Researcher: There are two sequences to start from, a phasin family protein from Acidisoma as the target and a small two-helix protein as the binder.
Target: MSDLPNFPGDLTKYFASLNMLPAFPAVTALMETQKRNLAALTAANKLIFEGAQAITQRQVDVVRRQVADATEAARLLATTTNPQERTVLQTEMLKSAYEKSVSDLKEVEDLLRKSSAEALGLVHSRFLEAVDEVKAAVEKKA
Starting binder: DEEIEELEEAIEKFAEAKEEVKELREEAIELAEEAAEDSDDDDDSSDIAFYLVFVVALLLLYQGYVNSRIDKLLNKFFPLSQ

Co-folded model of the target and the binder:
């Protein structure tokens, strides 16, 4: 903070100052770099919300499957008359429901990790591109 | 421009999916409550009600965890979205 302008408020003020100048080649290059930065940020946010939607839709699918499984299990328990058979059946059904729930949680974690990695990768790549663009612009000032 | 429109569409689809999950959660809770009420007078129905309540409890824990993780994901990227 003491050595650098604060972000993002300082960047906004900087751009406002540049908007008063005519478009020369150097100003045009700066504007193109900032357009690419904003596009990368927008794309990263899109990936995050698409991932969130996909995970939420998976949630809907899991709930519907769990309800269907529970309905069938209730039917089987209602038609099993031997108490010992019912207890064994109920125990197996409880174990299966738990195991499926753990598997569903693991899948959601994998989807979250994938979405985060894709968004971070996009931002990281754009940062490296921006550094190269600044280096190239400095080297072309002859 | 087209990318911004795609972002807005993704946000809307996410909001719609969130409402669907909320409705399913409410239905699952009602199912568990009805099962618990039906089991008061019958030992055989009590076994079925216990199983159903257990499954709904797992479902609610799952939904709570997933929602928390999605919220953390969205907040982690909030400064980047401004």
């Amino acid at each position: 903070m003491s050595d650098l302008p604060n972000f993002p408020g300082d960047l906004t003020k900087y751009f406002a100052s540049l908007n008063m100048l005519p478009a020369f080649p150097a100003v045009t290059a700066l504007m193109e770099t900032q357009k690419r930065n904003l596009a990368a940020l927008t794309a990263a946010n899109k990936l995050i919300f698409e991932g969130a939607q996909a995970i939420t839709q998976r949630q809907v699918d899991v709930v519907r499957r769990q309800v269907a499984d529970a309905t069938e299990a209730a039917r089987l328990l209602a038609t099993t008359t031997n108490p010992q058979e019912r207890t064994v059946l109920q125990t197996e059904m409880l174990k299966s429901a738990y195991e499926k729930s753990v598997s569903d949680l693991k899948e959601v974690e994998d989807l979250l990790r994938k979405s985060s990695a894709e968004a971070l990768g996009l931002v990281h790549s754009r940062f490296l591109e921006a550094v190269d663009e600044v280096k190239a612009a400095v080297e072309k000032k002859a | 421009d087209e990318e911004i429109e795609e972002l807005e569409e993704a946000i809307e689809k996410f909001a719609e999916a969130k409402e669907e999950v909320k409705e399913l959660r409410e239905e699952a809770i009602e199912l568990a409550e009805e099962a618990a009420e039906d089991s008061d007078d019958d030992d055989d129905s009590s076994d079925i009600a216990f199983y159903l309540v257990f499954v709904v409890a797992l479902l609610l824990l799952y939904q709570g965890y997933v929602n928390s993780r999605i919220d953390k994901l969205l907040n982690k990227f909030f400064p980047l979205s401004q």
What does the binding site look like?

Modeller: It is a helical surface on the target. A greasy strip including Phe49, Val60, Val63, Ala70, Leu94, Leu105 and Leu112 is flanked by charged residues such as Lys46, Arg64, Arg86, Asp104 and Glu109. Binder helix 1 covers the target from Thr42 to about Val63; helix 2 runs along much of the rest. Everything here, shapes and effects alike, comes from computed structures judged at the interface, not from measurement. The starting binder is the first template.

Researcher: Binder Ile11, on helix 1, packs against target Phe49. Would p.Ile11Lys make the binder better?

Modeller: Probably, yes; the prediction improves, and Lys11 enters the template. It still lies against Phe49, though binder Phe77 loses Leu120. Perhaps lysine's long chain keeps the greasy contact while its charged end stays in water.

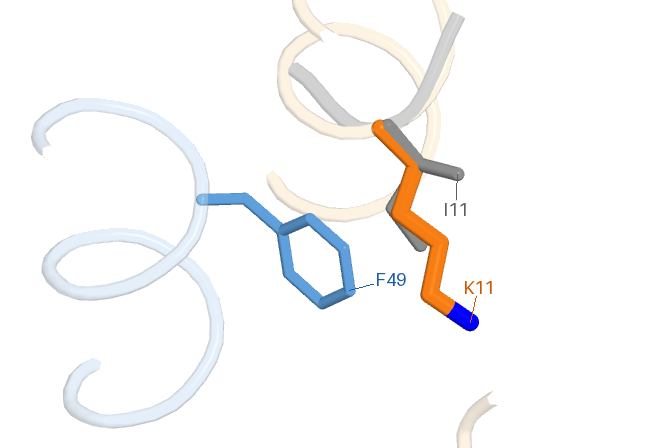
Binder p.Ile11Lys beside target Phe49, with the old side chain gray, the new one orange and the target blue. In every panel, a dashed line is a polar contact in that particular model; the text counts only contacts that most of the models share.

Researcher: Next is p.Ala10Val + p.Lys11His + p.Phe77Leu. Ala10 and Lys11 both pack on target Phe49, and Phe77, near the end of helix 2, on Ile48 and Ala119. I'm deciding whether to order this candidate. Does it bind better or worse than the template?

Modeller: Much worse, by prediction, so the template stands. The model finds no dependable placement, so new contacts can't be read. Extra bulk at Ala10 or a smaller side chain at Phe77 could each contribute, but the three replacements can't be separated.

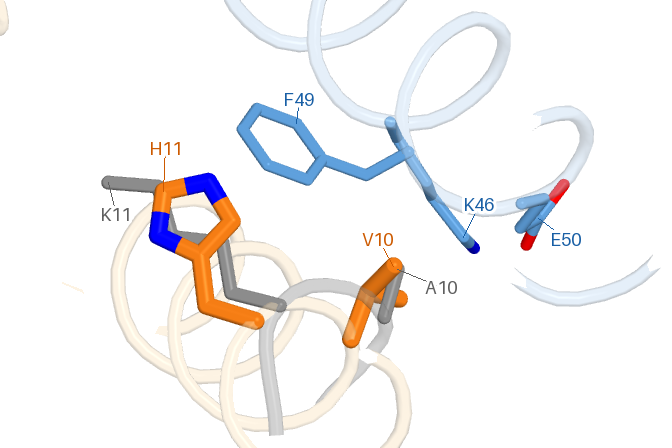
Binder p.Ala10Val and p.Lys11His near target Lys46, Phe49 and Glu50.

Researcher: p.Glu3His + p.Phe14Leu changes two helix 1 residues. Glu3 only grazes target Ala39 and Thr42; Phe14 packs on Phe49, Ala52 and Gln53. Is it correct to say that this candidate outperforms the template?

Modeller: Incorrect; it is predicted to underperform, and the template is kept. His3 now packs on Thr42, and Leu14 reaches the same three residues as before. Losing the broad aromatic ring beside Phe49 may matter, but the pair leaves the blame open.

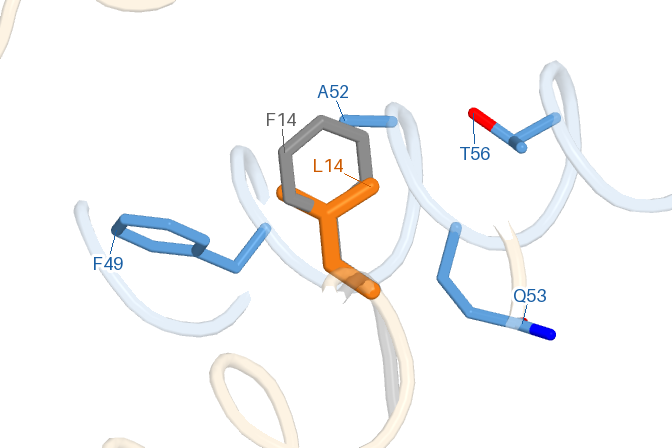
Binder p.Phe14Leu facing target Phe49, Ala52, Gln53 and Thr56.

Researcher: In the middle of helix 2, Leu58 packs on target Ala97 and Leu59 on Val63 and Gln66. Does p.Leu58Met + p.Leu59Phe strengthen how the binder holds on?

Modeller: No, binding is expected to weaken, and the template stays. Neither new side chain gets a trustworthy position, so the contacts offer no explanation. Fitting a larger aromatic ring at 59 is one possible difficulty.

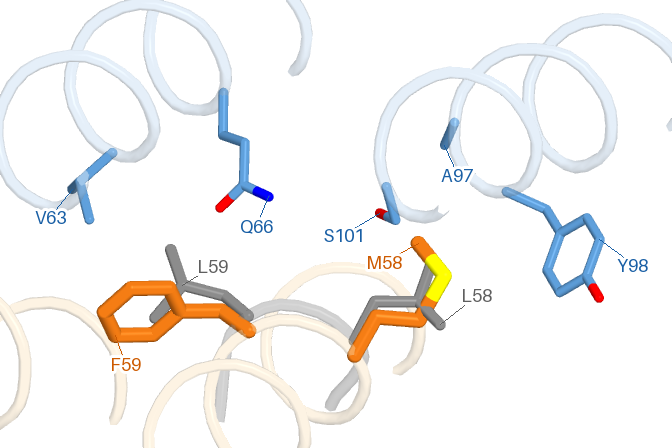
Binder p.Leu58Met and p.Leu59Phe near target Val63, Gln66, Ala97, Tyr98 and Ser101.

Researcher: Val66 of helix 2 packs on target Gln59 and Val108. Does p.Val66Ile make the association less stable?

Modeller: Yes, it is modelled as less stable, so Val66 remains. Ile66 keeps both contacts and adds Leu105, but binder Val21 lets go of Gln59. The larger side chain may disturb its surroundings more than its new contact repays.

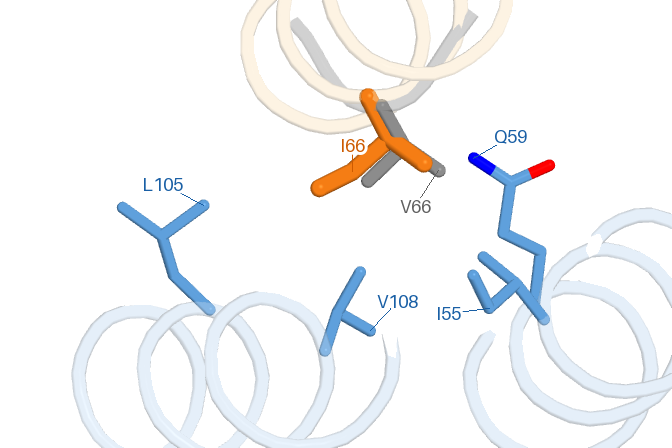
Binder p.Val66Ile among target Ile55, Gln59, Leu105 and Val108.

Researcher: Back to Glu3, which skims target Ala39 and Thr42. Would p.Glu3Arg make the binder better?

Modeller: Probably not; it looks worse, and Glu3 stays. Arg3 grazes the same two residues, so the contacts don't account for the drop. The reversed charge is a possible factor.

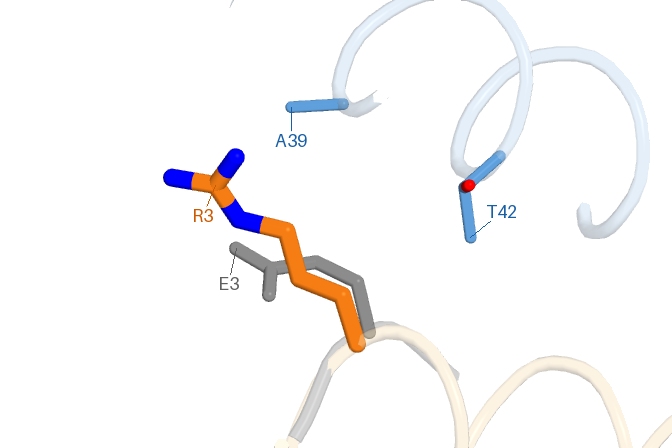
Binder p.Glu3Arg close to target Ala39 and Thr42.

Researcher: Glu6, on helix 1, packs on target Lys46 and forms a salt bridge with it. I'm deciding whether to order p.Glu6Trp. Better or worse than the template?

Modeller: Much worse, on the prediction; Glu6 is retained. Trp6 has no reliable modelled position. Tryptophan is bulky and uncharged, so it cannot replace the salt bridge to Lys46, a likely part of the loss.

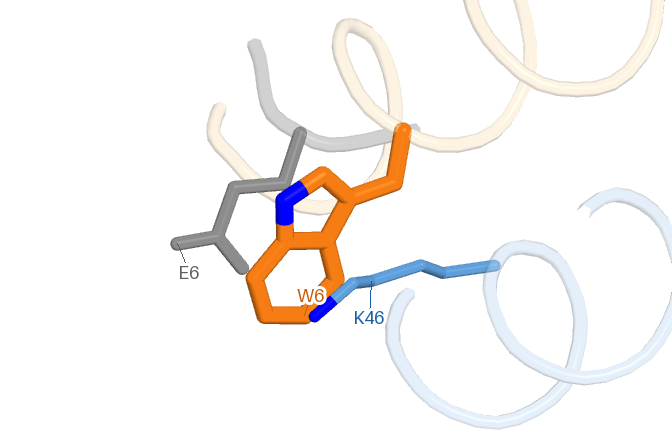
Binder p.Glu6Trp, laid onto the earlier design's pose, near target Lys46.

Researcher: p.Leu59Ile + p.Phe78Ser pairs a helix 2 residue on target Val63 and Gln66 with a tail residue that packs on Asn45 and Ile48. Is it correct that this candidate outperforms the template?

Modeller: Correct; it is predicted to do better, and both replacements carry forward. Ile59 keeps Val63 and Gln66, while Ser78 has no steady contact. Nearby, binder Leu52 gains Ala74, Val55 gains Ala70 and Gln63 gains Val63. Those gains may outweigh the lost tail contact, but the pair doesn't show which replacement helps.

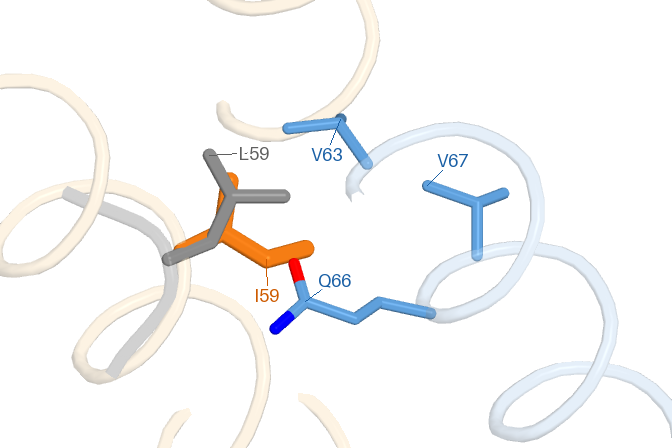
Binder p.Leu59Ile beside target Val63, Gln66 and Val67.

Researcher: Now p.Ala10Met + p.Ile59Leu. Ala10 sits on target Phe49, Ile59 on Val63 and Gln66. Does this strengthen the hold?

Modeller: No, it is predicted to weaken it greatly, and the template is unchanged. Neither new side chain is placed with confidence. Methionine is much larger than alanine, so crowding near Phe49 is plausible, but restoring Leu59 could also contribute.

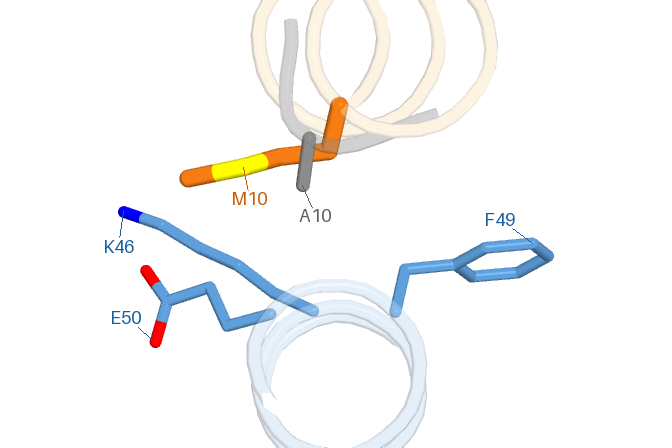
Binder p.Ala10Met near target Lys46, Phe49 and Glu50.

Researcher: p.Leu7Ile + p.Tyr51Phe touches both helices. Leu7 packs on target Thr42, Asn45, Lys46 and Phe49; Tyr51 on Ala70, Ala73, Leu77, Met93 and Leu94. Does it make the association less stable?

Modeller: Yes, less stable by prediction, so both old residues stay. Ile7 loses Phe49; Phe51 loses Ala70 but gains Gln90. Some neighbouring contacts appear and others vanish. Less greasy contact with Phe49 may contribute, but the two effects are not separated.

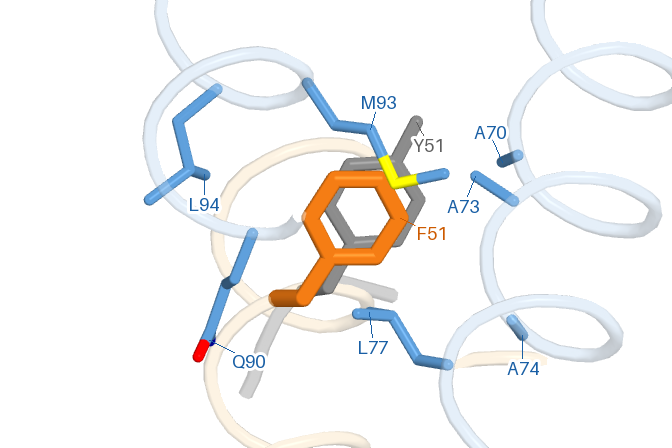
Binder p.Tyr51Phe among target Ala70, Ala73, Ala74, Leu77, Gln90, Met93 and Leu94.

Researcher: Consider p.Lys13His + p.Phe50Met + p.Leu73Met. Lys13 packs on target Gln53, Phe50 on Leu94, and Leu73 on Ile48, Leu112 and Ser116. Would this make the binder better?

Modeller: Probably not; it looks unchanged, and the template stays. His13 keeps Gln53. Met50 gives up Leu94 for a slight touch on Gln90, while Met73 exchanges Ser116 for Ala52. Small gains and losses may cancel.

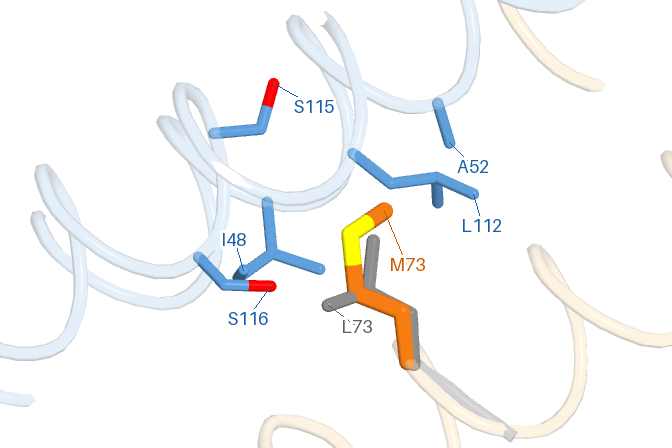
Binder p.Leu73Met near target Ile48, Ala52, Leu112, Ser115 and Ser116.

Researcher: Tyr62, on helix 2, packs on target Gln59, Val62, Val63, Asp104, Leu105 and Val108; its neighbour Gln63 packs on Gln59 and Val63. I'm deciding whether to order p.Tyr62Lys + p.Gln63Glu. Better or worse?

Modeller: Better, as modelled, and both replacements join the template. Lys62 touches fewer residues but forms a salt bridge with Asp104 and a hydrogen bond to Gln66, still packing on Leu105. Glu63 has no steady contact. The opposite charges of Lys62 and Asp104 probably help, though the pair was only tried together.

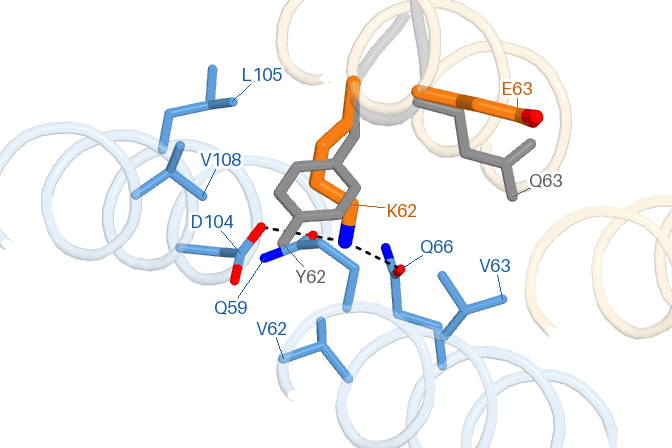
Binder p.Tyr62Lys and p.Gln63Glu facing target Gln59, Val62, Val63, Gln66, Asp104, Leu105 and Val108.

Researcher: p.Glu6Met + p.Leu24Glu + p.Tyr65His is next. Glu6 has its salt bridge to target Lys46; Leu24 packs on Val60, Val63 and Arg64; Tyr65 packs on Leu105 and Glu109 and hydrogen-bonds to Glu109. Does this candidate outperform the template?

Modeller: Incorrect to say so; predicted performance is on par, and the template holds. Met6 packs on Lys46 without the salt bridge, while Glu24 gains one with Arg64 and loses Val60. His65 keeps the hydrogen bond to Glu109. One salt bridge gained for one lost may explain the balance.

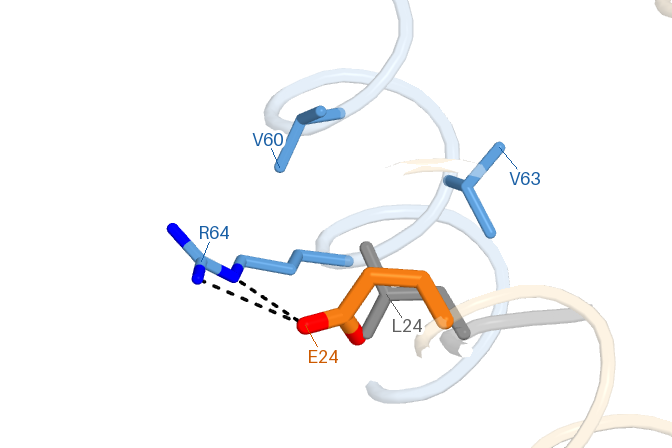
Binder p.Leu24Glu near target Val60, Val63 and Arg64.

Researcher: p.Leu58Phe + p.Leu73Ile alters two helix 2 residues: Leu58 on target Ala97 and Tyr98, Leu73 on Ile48 and Leu112. Does it strengthen the hold?

Modeller: No, binding is predicted to fall sharply, so neither is adopted. Both new side chains keep their predecessors' contacts. Elsewhere, binder Glu27 loses Val67 and Asp47 loses packing on Gln90, which seems too little to explain so large a drop.

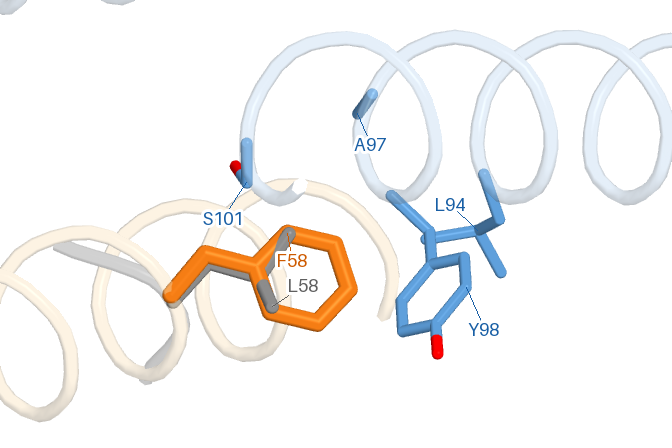
Binder p.Leu58Phe near target Leu94, Ala97, Tyr98 and Ser101.

Researcher: p.Leu31Ile + p.Lys62Arg. Leu31 barely reaches target Val67 and Thr71; Lys62 holds Asp104 by a salt bridge, hydrogen-bonds to Gln66 and packs on Leu105. Does this make the association less stable?

Modeller: No, predicted stability is about the same, and the template stays. Ile31 changes little. Arg62 loses the salt bridge but still packs on Asp104, adds Gln59 and Val62, and hydrogen-bonds to Ser101. These new contacts may offset the lost ones.

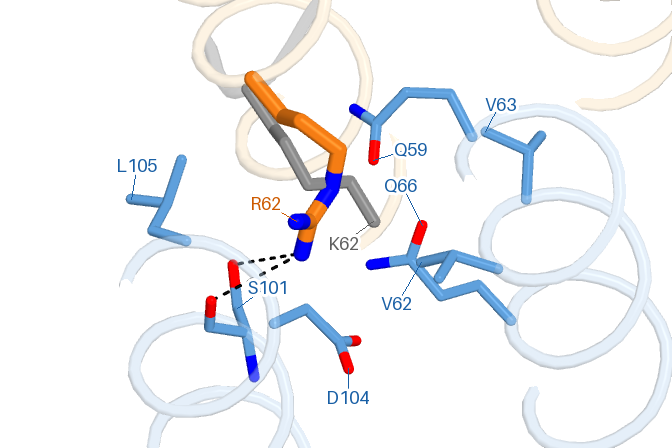
Binder p.Lys62Arg among target Gln59, Val62, Val63, Gln66, Ser101, Asp104 and Leu105.

Researcher: And p.Leu58Phe by itself, with Leu58 on target Ala97 and Tyr98? Would it make the binder better?

Modeller: Probably not; it looks worse, and Leu58 stays. Phe58 keeps both contacts, but binder Asp44 loses packing on Arg86 and Phe50 loses Leu94. The larger ring may disturb its neighbours. Since this drop is smaller than with p.Leu73Ile added to the same template, isoleucine at 73 appears to do further harm.

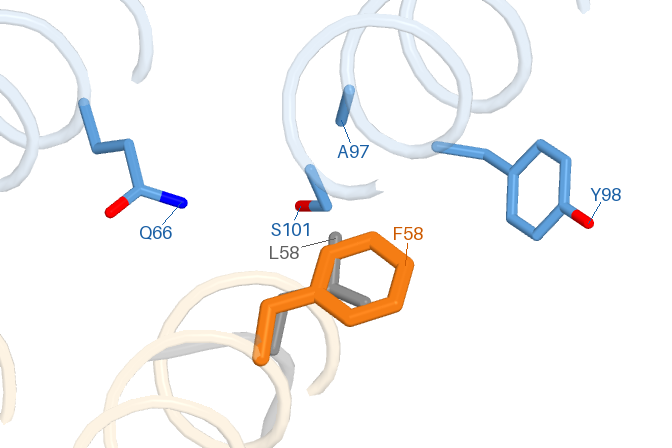
Binder p.Leu58Phe, the single replacement, near target Gln66, Ala97, Tyr98 and Ser101.

Researcher: p.Val21Leu + p.Val66Ile + p.Leu73Met: Val21 packs on target Gln59 and Val60, Val66 on Gln59 and Val108, Leu73 on Ile48 and Leu112. I'm deciding whether to order it. Better or worse?

Modeller: Better, by prediction, and all three carry forward. Leu21 adds Val63, Ile66 adds Leu105 and Met73 adds Ala52. More greasy contact is the likely reason, with no way to divide the credit. Ile66 looked unfavourable alone in an earlier template, so its value seems to depend on its surroundings.

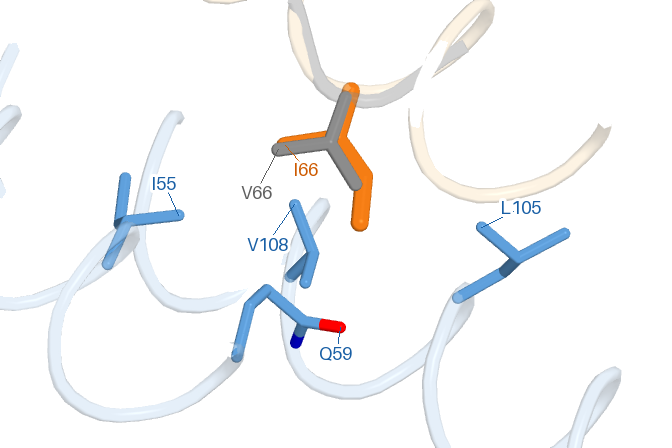
Binder p.Val66Ile, in the triple replacement, near target Ile55, Gln59, Leu105 and Val108.

Researcher: Then p.Ala28Gln + p.Met73Leu. Ala28 only brushes target Val67; Met73 packs on Ile48, Ala52 and Leu112. Does this candidate outperform the template?

Modeller: Incorrect; it is predicted to underperform, and the template remains. Gln28 packs more firmly on Val67, but Leu73 trades Ala52 for Ser116, and binder Leu21 loses Val63. Those lost greasy contacts may outweigh the gain, though the pair hides each share.

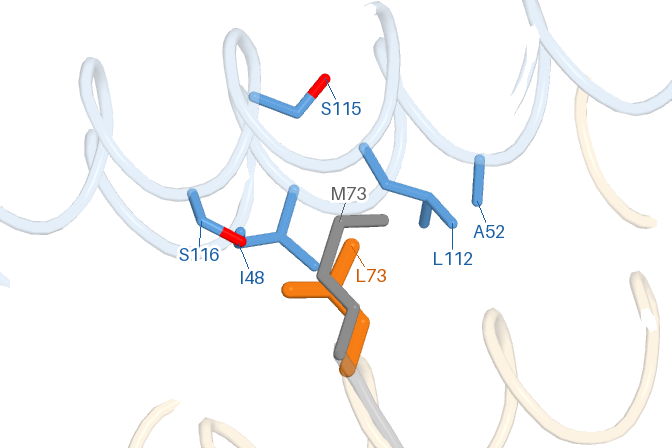
Binder p.Met73Leu near target Ile48, Ala52, Leu112, Ser115 and Ser116.

Researcher: Which design is best overall?

Modeller: The template carrying Leu21, Ile66 and Met73, along with the earlier Lys11, Ile59, Lys62, Glu63 and Ser78. It is predicted to bind far better than the starting binder.
Best design: DEEIEELEEAKEKFAEAKEELKELREEAIELAEEAAEDSDDDDDSSDIAFYLVFVVALILLKEGYINSRIDKMLNKFSPLSQ

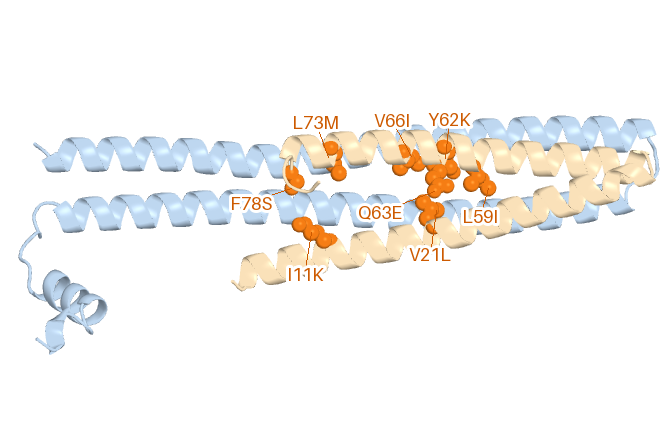
The whole complex, target pale blue and binder pale orange, with side chains that differ from the start as orange spheres.

Researcher: So what does this target want from a binder?

Modeller: The predictions favor greasy side chains along the strip, with charges matched at its edges. Around target Phe49, they favor a small residue at binder 10; both larger replacements there came with steep drops, though always in company. Lys11 suits the same area, and Phe14 is worth keeping, with less certainty.

At the edges, Glu6 pairs with Lys46. Tryptophan there looks very poor, while methionine was tolerated only alongside other changes. Glu20 pairs with Arg64, Asp44 and Asp47 with Arg86, and Arg69 with Glu109; these four were never varied. Position 62 favors a basic residue near Asp104, lysine or arginine. Glu3 is best left alone.

On helix 2, leucine is favored at 58 over phenylalanine, and Tyr51 is a sensible default against Ala70 to Leu94. Isoleucine at 59 appears in the better designs, but its own effect is unresolved. Position 66 depends on context. At 73, methionine or leucine seems safer than isoleucine, with methionine only tentatively ahead.

Above all, avoid judging a replacement by contact alone: several keep their contacts and are still predicted to bind worse.